Scientist: The target is a universal stress protein from a Flavobacteriales bacterium: MKKILVALDATAADGPVIAHARSIAKAFGAQLRLVHVAAPHPDFVGFEAGPQYIRDARAEELKHEHAELLRWRDVLQAEGLEVDMHLVMGPTVETLTAEAEKYQADLIVLGSHGRHGLARLFADSVSEEVLKEHRWPLYIIPTPSEA

The starting nanobody, numbered sequentially, is: EVQLLESGGGLVQAGDSLRLSCAASGRTSYIATMGWFRQAPGKEREFVAAIYWYSDSTYYADSVKGRFTISRDNAKNTVYLQMNSLKPEDTAIYYCAAQDIVGYSDSRDASSYDYWGQGTQVTVSS

Predicted complex (target, then binder):
């Protein structure tokens, strides 16, 4: 166990996921890569760009998410862990698996819910088959359901 | 409302280096991804490299990995393509492009890019 990829929403809901990933990394002397995949909004995928207020909100969201990942990286690095972070743009499952493959992850840590949670990643058969094809061990942290 | 202006193209010899620049102006906060594409005569436009606007993650076509480097100057809203060890096969018109922050998809897919520059010619002679 040397390389742990941590799939995050870049929100306060990440606390439990990060806490467990930190404990695993300390126990194995492993490095962490914090990853947030910024997927396009479902209502605007394809032929239409959203209204300007949606673009303004999205720009602020990405700035906040990037800052949140940097903050967690810095906190974990200050504890002596080997940590980096990646905010990447694209479809969630395809992009997450590409990052895990590029990183050569030994483990993916994710929440049970949330945008990068197990429930979302297995929401459709295409996403499920992509994850099964790559066969990473998944460590799933219970997190609150949004609805 | 995003405008892109390429510069730095020219005629060079095989083995030389060249740096392309792409200056973004207008509503640059609405950019998700900056990419470089190229089109040789009689060929389809092909992906070269991409960099995310809100992070430092980069992607390269297999044909240019190890030779080309994409980078960004945050203060100037400018993206660069450093092209080393140029080959005659690299001869093409090079286009800078950007994906919109709301409608983006695969950064390697030219059809997902909303804003395009005019292109700059790179010619590599043997």
């Amino acid at each position: 166990m040397k390389k742990i990829l941590v799939a995050l929403d870049a929100t306060a809901a990440d606390g439990p996921v990060i806490a467990h990933a930190r404990s695993i990394a300390k126990a194995f002397g492993a490095q962490l890569r914090l990853v947030h995949v910024a997927a396009p909004h479902p209502d605007f995928v394809g032929f239409e760009a959203g209204p300007q207020y949606i673009r303004d909100a999205r720009a602020e969201e990405l700035k906040h998410e990037h800052a949140e990942l940097l903050r967690w990286r810095d906190v974990l690095q200050a504890e002596g862990l080997e940590v980096d972070m990646h905010l990447v743009m694209g479809p969630t499952v395809e992009t997450l698996t590409a990052e895990a493959e590029k990183y050569q992850a030994d483990l993916i840590v994710l929440g049970s819910h949330g945008r990068h949670g197990l429930a979302r990643l297995f929401a459709d058969s295409v996403s499920e088959e992509v994850l099964k094809e790559h066969r990473w061990p998944l460590y799933i942290i219970p997190t609150p359901s949004e609805a | 409302e995003v405008q892109l202006l390429e510069s730095g193209g020219g005629l060079v010899q095989a083995g030389d280096s060249l740096r392309l620049s792409c200056a973004a102006s207008g509503r640059t906060s609405y950019i998700a991804t900056m990419g470089w594409f190229r089109q040789a005569p009689g060929k389809e436009r092909e992906f070269v490299a991409a960099i995310y606007w809100y992070s430092d993650s980069t992607y390269y076509a297999d044909s240019v990995k190890g030779r080309f480097t994409i980078s960004r100057d945050n203060a100037k809203n400018t993206v660069y393509l450093q092209m080393n060890s140029l080959k005659p096969e690299d001869t093409a018109i090079y286009y800078c492009a950007a994906q919109d922050i709301v409608g983006y998809s695969d950064s390697r897919d030219a059809s997902s890019y909303d804003y395009w520059g005019q292109g700059t010619q790179v010619t590599v002679s043997s």

Colleague: All structures and binding outcomes here are computed, not measured.

Scientist: What does the first step, Y54Q+I101V, do?

Colleague: Computed binding drops sharply, and no reliable pose emerges. In the starting binder, Y54 in CDR2 rests against target L62 and K63, while I101 in CDR3 lies against target R55, R58, A59 and L62. Both replacements are smaller and may cover this helix poorly, though their effects can't be separated.

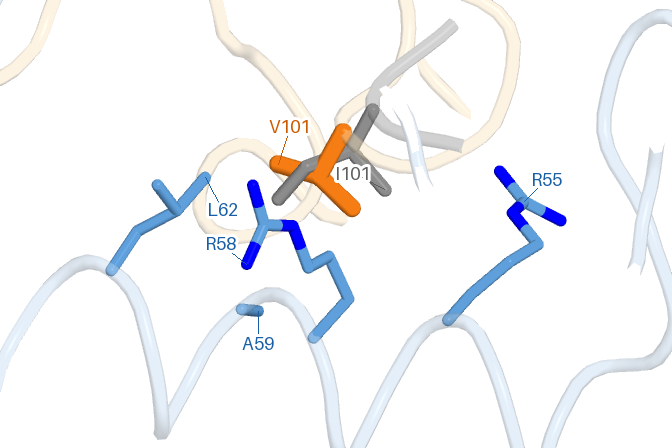
I101V beside target R55, R58, A59 and L62, with the old side chain gray, the new orange and the target blue. In every panel, a dashed line is a polar contact in that particular model; the discussion ignores those that don't recur across predictions.

Scientist: And Y59H+V102L?

Colleague: Predicted binding is improved, making this the baseline. In CDR2, H59 gives up tyrosine's hydrogen bond to target E99 and only grazes E99 and K102. In CDR3, the longer L102 keeps valine's contacts with target F44, I54 and R55 and adds R58. That packing may explain the gain, but neither mutation is isolated.

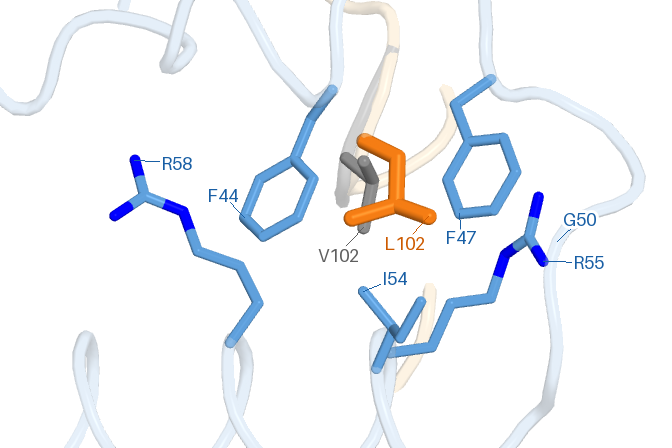
V102L among target F44, I54, R55 and R58.

Scientist: How about Y52N+S57Y+H59Y, all in CDR2?

Colleague: It ranks better and becomes the baseline. N52 loses tyrosine's contact with target V88 but keeps the hydrogen bond to M89's backbone, which the restored Y59 now also bonds to. Serine 57 hydrogen-bonded to target H86 and L87's backbone; tyrosine instead covers H86 and V88 and bonds to E99. The smaller residue at 52 may make room for this ring.

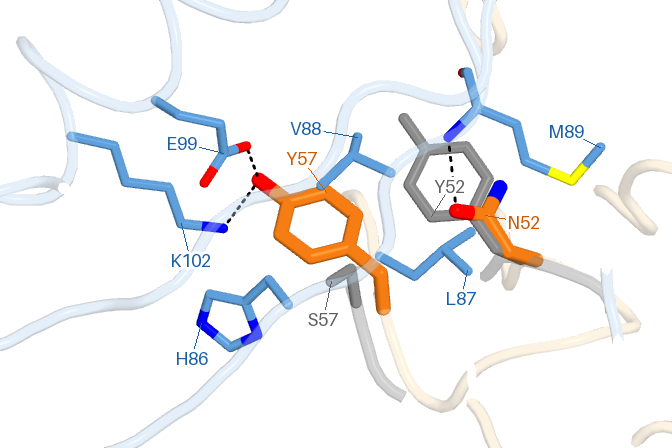
S57Y and Y52N near target H86, V88, M89 and E99.

Scientist: What happens with I101W?

Colleague: The predicted effect is strongly negative, with no dependable pose. Isoleucine fits against target A59, L62 and the stems of R55 and R58, where tryptophan is probably too bulky.

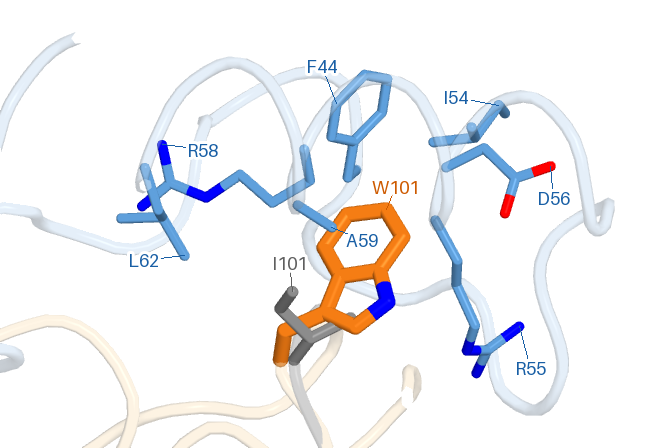
I101W overlaid on the earlier pose, near target R55, R58, A59 and L62.

Scientist: And reverting with Y57S?

Colleague: Computed binding goes down. Serine regains its bond to target L87's backbone, but the ring's packing and its bond to E99 vanish, as does binder Y59's bond to M89. Tyrosine's reach appears more valuable here.

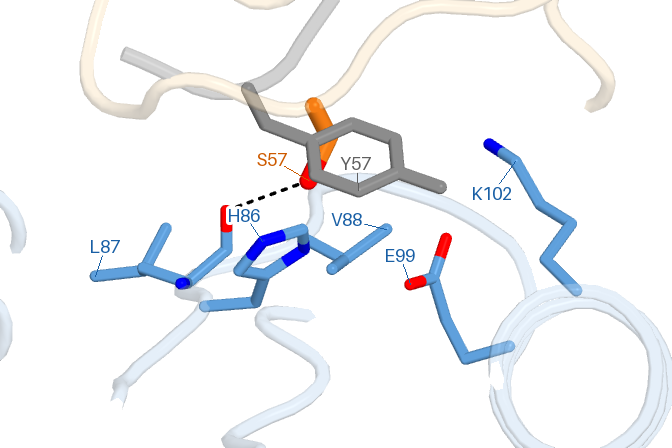
Y57S beside target H86, L87, V88 and E99.

Scientist: What about Y30N+Y57S+I101L?

Colleague: It ranks far worse and yields no trustworthy pose. In the baseline, CDR1's Y30 lies against target Q52, R55 and D56, hydrogen-bonding to D56. That ring goes along with Y57's, and leucine branches differently from isoleucine, so several causes are possible.

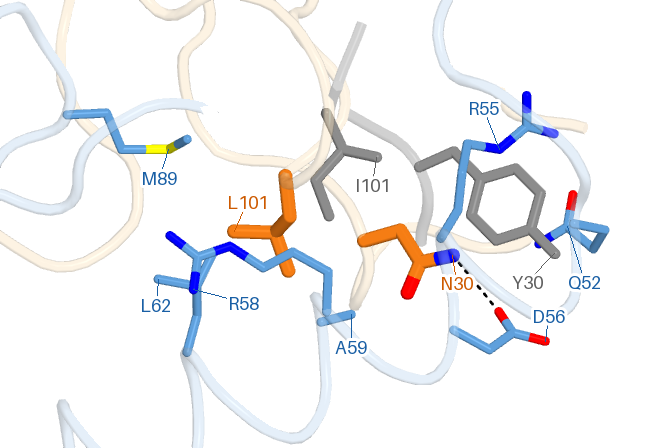
I101L and Y30N near target Q52, R55, D56 and L62.

Scientist: How does N52Y+I101F+L102V fare?

Colleague: Predicted binding is greatly reduced, and the placement is uncertain. Phenylalanine may crowd the target helix around A59, as tryptophan might, but the reversions beside target M89 and I54 could also contribute.

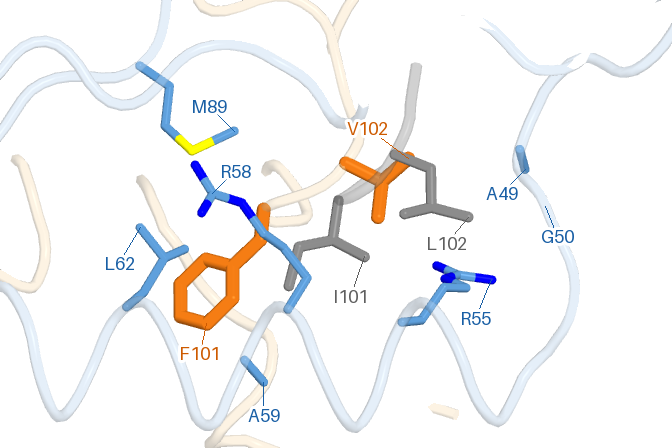
I101F and L102V near target R55, R58, A59 and L62.

Scientist: Next is Y54R+D100S+Y104T.

Colleague: Computed binding falls steeply, without a convincing pose. Serine cannot form binder D100's salt bridge to target R55, and arginine puts positive charge near target K63. CDR3's Y104 packs against target A38, A39, P40, M89 and G90, hydrogen-bonding to R58 and the A38 and A39 backbone. Threonine is probably too short to do that.

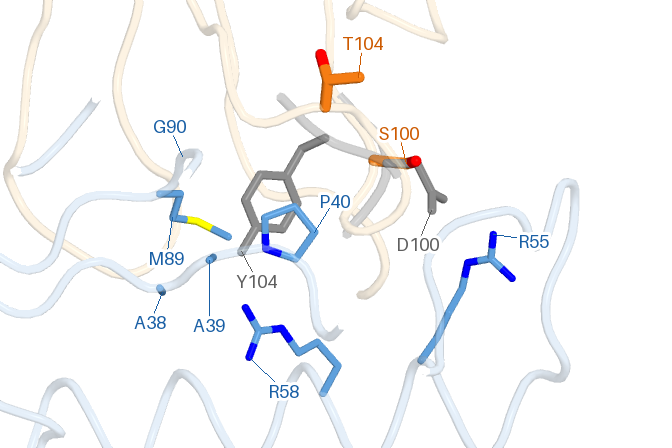
Y104T and D100S overlaid on the earlier pose, near target A38, A39, R55 and R58.

Scientist: And Y57R+Y104T?

Colleague: This ranks much worse, with no settled pose. Arginine could in principle pair with target E99, but the binder loses both the ring over target V88 and the one beside P40. Either loss could matter.

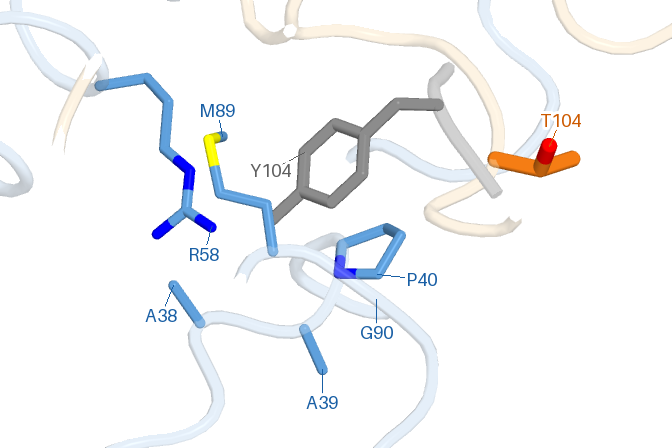
Y104T overlaid on the earlier pose, near target A38, A39, P40 and R58.

Scientist: What does S29A+Y57R give?

Colleague: The predicted effect is heavily negative, and the pose is unreliable. CDR1's S29 only brushes target A59, so suspicion falls on arginine, which lacks tyrosine's flat ring and may be repelled by target K102. An effect of S29A on loop shape remains possible.

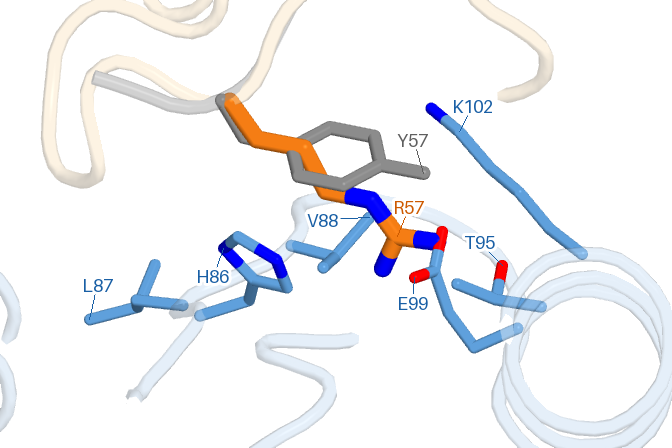
Y57R overlaid on the earlier pose, near target H86, V88, E99 and K102.

Scientist: How about S29I+Y54E+L102G?

Colleague: Predicted binding is much reduced, with no credible placement. Glutamate replaces the ring against target A59, L62 and K63 with a charge, glycine removes the side chain against target I54, and isoleucine adds bulk to CDR1. Lost nonpolar packing is a plausible cause.

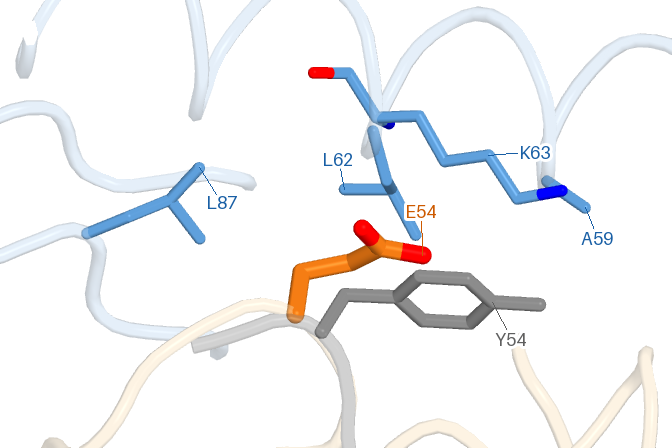
Y54E overlaid on the earlier pose, near target A59, L62 and K63.

Scientist: And Y30N+N52K+Y57S?

Colleague: It ranks far worse, without a clear pose. Y57S already costs something alone, and long, charged lysine may fit badly where N52 meets target M89. The share due to Y30N is unclear.

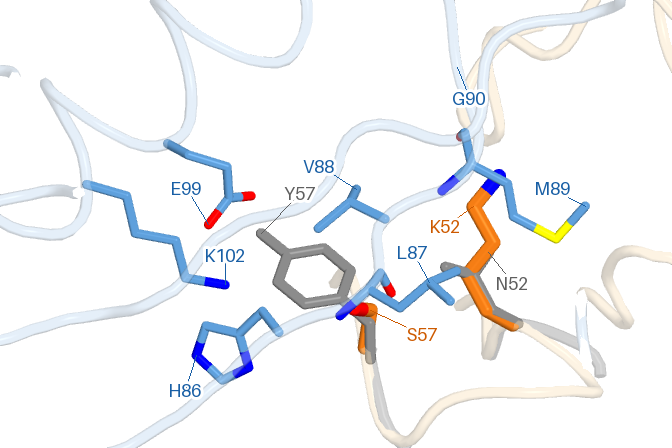
Y57S and N52K overlaid on the earlier pose, near target H86, V88 and M89.

Scientist: What about Y59F?

Colleague: Computed binding goes up, and this is now the baseline. Removing the hydroxyl trades the bond to target M89's backbone for packing against V88. The ring seems to serve better as a nonpolar partner for that valine.

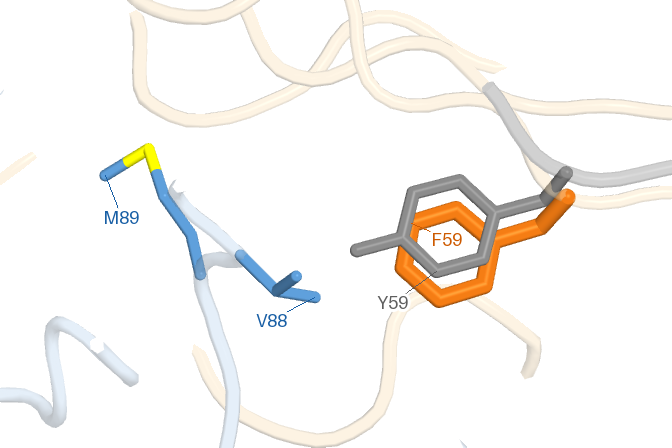
Y59F beside target V88 and M89.

Scientist: What does N52Y do alone?

Colleague: The predicted effect is strongly negative. Tyrosine keeps the bond to target M89 and adds contact with L87 and V88. However, binder Y104 loses its bonds to the A38 and A39 backbone, and L102 loses target F44. With Y57 and F59 nearby, the extra ring may push CDR3 out of position, so more local contact need not help overall.

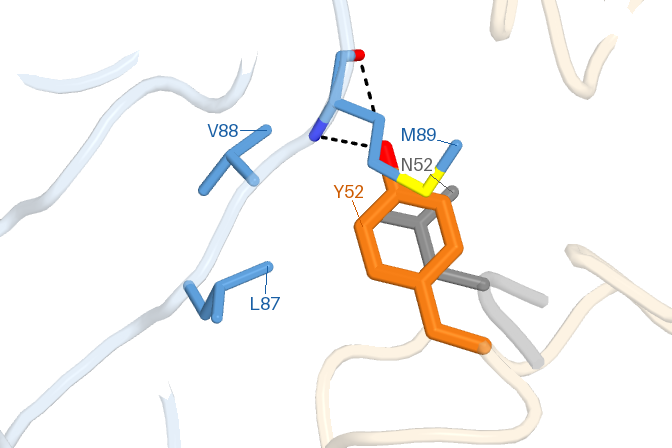
N52Y beside target L87, V88 and M89.

Scientist: And A32L+Y57L?

Colleague: Computed binding goes down a long way. CDR1's residue 32 still touches target M89. L57 still packs against target H86 and V88 but cannot make tyrosine's hydrogen bonds to E99 and K102. Binder N52 and Y104 lose their bonds to the M89 and A38 backbone, and L102 leaves F44. Crowding by L32 could share the blame.

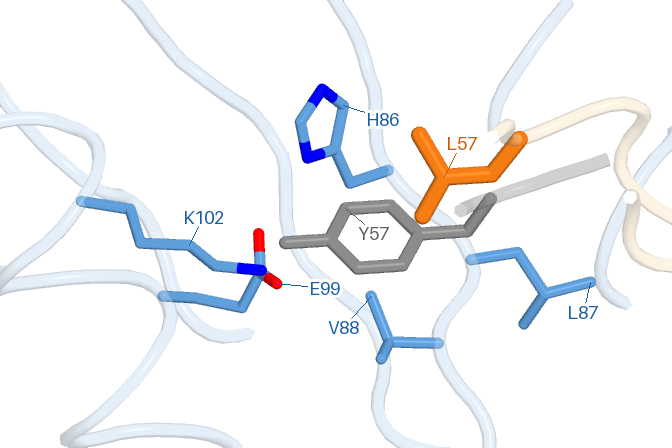
Y57L near target H86, V88, E99 and K102.

Scientist: How does Y30N fare by itself?

Colleague: Predicted binding is essentially unchanged, so the baseline keeps tyrosine. Asparagine retains a hydrogen bond to target Q52 and contact with R55, but loses D56. Binder L102 swaps target R58 for G50, and Y57 loses its bond to K102. The ring at 30 looks dispensable, suggesting that the accompanying mutations drove the earlier drops.

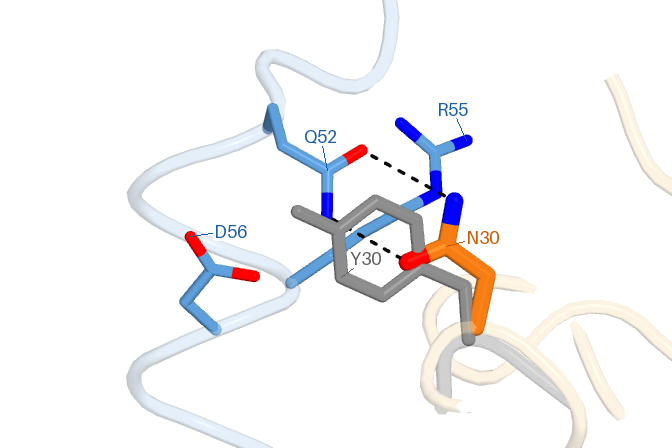
Y30N beside target Q52, R55 and D56.

Scientist: What about R27G+Y54L+Y57F?

Colleague: It ranks much worse, and no reliable pose is found. Glycine removes the CDR1 arginine that bonds to target Q52, leucine replaces the ring over target L62 and K63, and phenylalanine lacks the hydroxyl for E99 and K102. No single cause can be picked out.

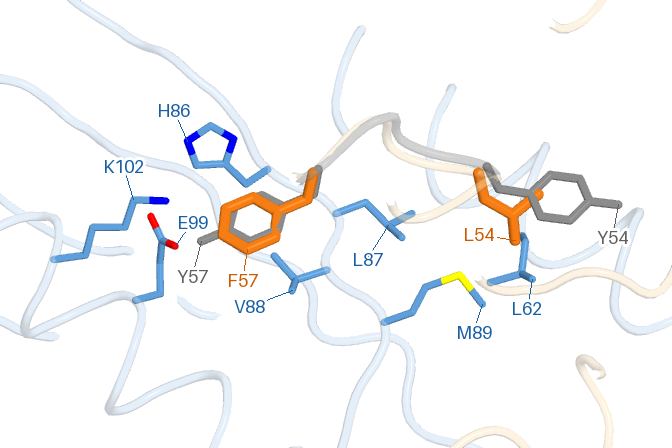
Y57F and Y54L overlaid on the earlier pose, near target L62, H86, V88 and E99.

Scientist: And Y30W+Y104A?

Colleague: Predicted binding is sharply reduced, and the binder shifts position. W30 finds no lasting contact, and L102 loses target R58. A104 leaves the A38 to P40 patch and merely grazes target R73 and M85. Losing Y104's anchoring is a likely cause, though tryptophan may contribute.

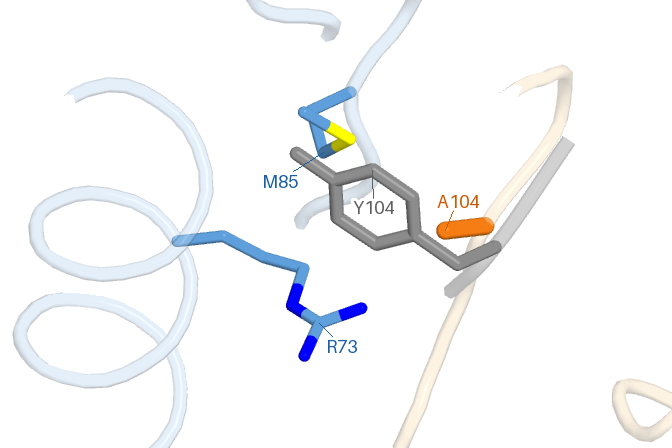
Y104A near target R73 and M85, with the old binder overlaid on the new pose.

Scientist: Which design comes out best?

Colleague: The baseline carrying Y52N+S57Y+Y59F+V102L, which ranks far better than the start and has a confidently predicted interface: EVQLLESGGGLVQAGDSLRLSCAASGRTSYIATMGWFRQAPGKEREFVAAINWYSDYTFYADSVKGRFTISRDNAKNTVYLQMNSLKPEDTAIYYCAAQDILGYSDSRDASSYDYWGQGTQVTVSS

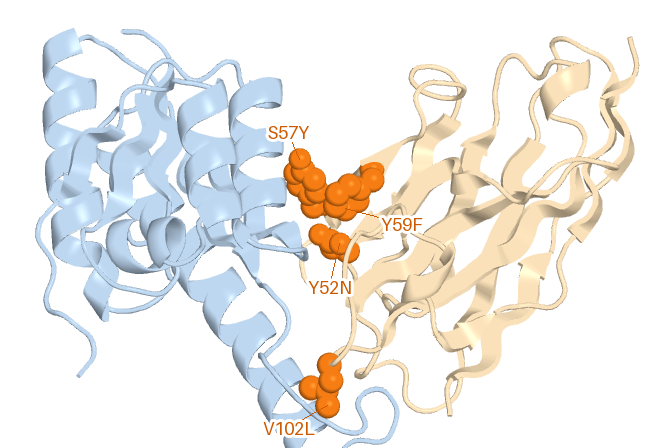
The final complex, with the target pale blue, the binder pale orange and side chains that differ from the start as orange spheres.

Scientist: So what does this target want from a binder?

Colleague: Along the target's H86 to M89 strand, the predictions favor compact asparagine at binder position 52, tyrosine at 57 reaching E99 and K102, and nonpolar phenylalanine at 59 against V88. On the helix around target R55, they favor binder I101 and L102 for packing, D100 for the salt bridge and Y54 over L62 and K63. Binder Y104 ties in the target's A38 to P40 patch. Support for 54, 100, 102 and 104 comes only from contacts and combined mutations, while position 30 accepts tyrosine or asparagine.

The predictions argue against tryptophan at 101, tyrosine at 52 beside Y57 and F59, and serine at 57. Every variant replacing Y54, I101 or Y104 also ranks far worse, so those are best kept.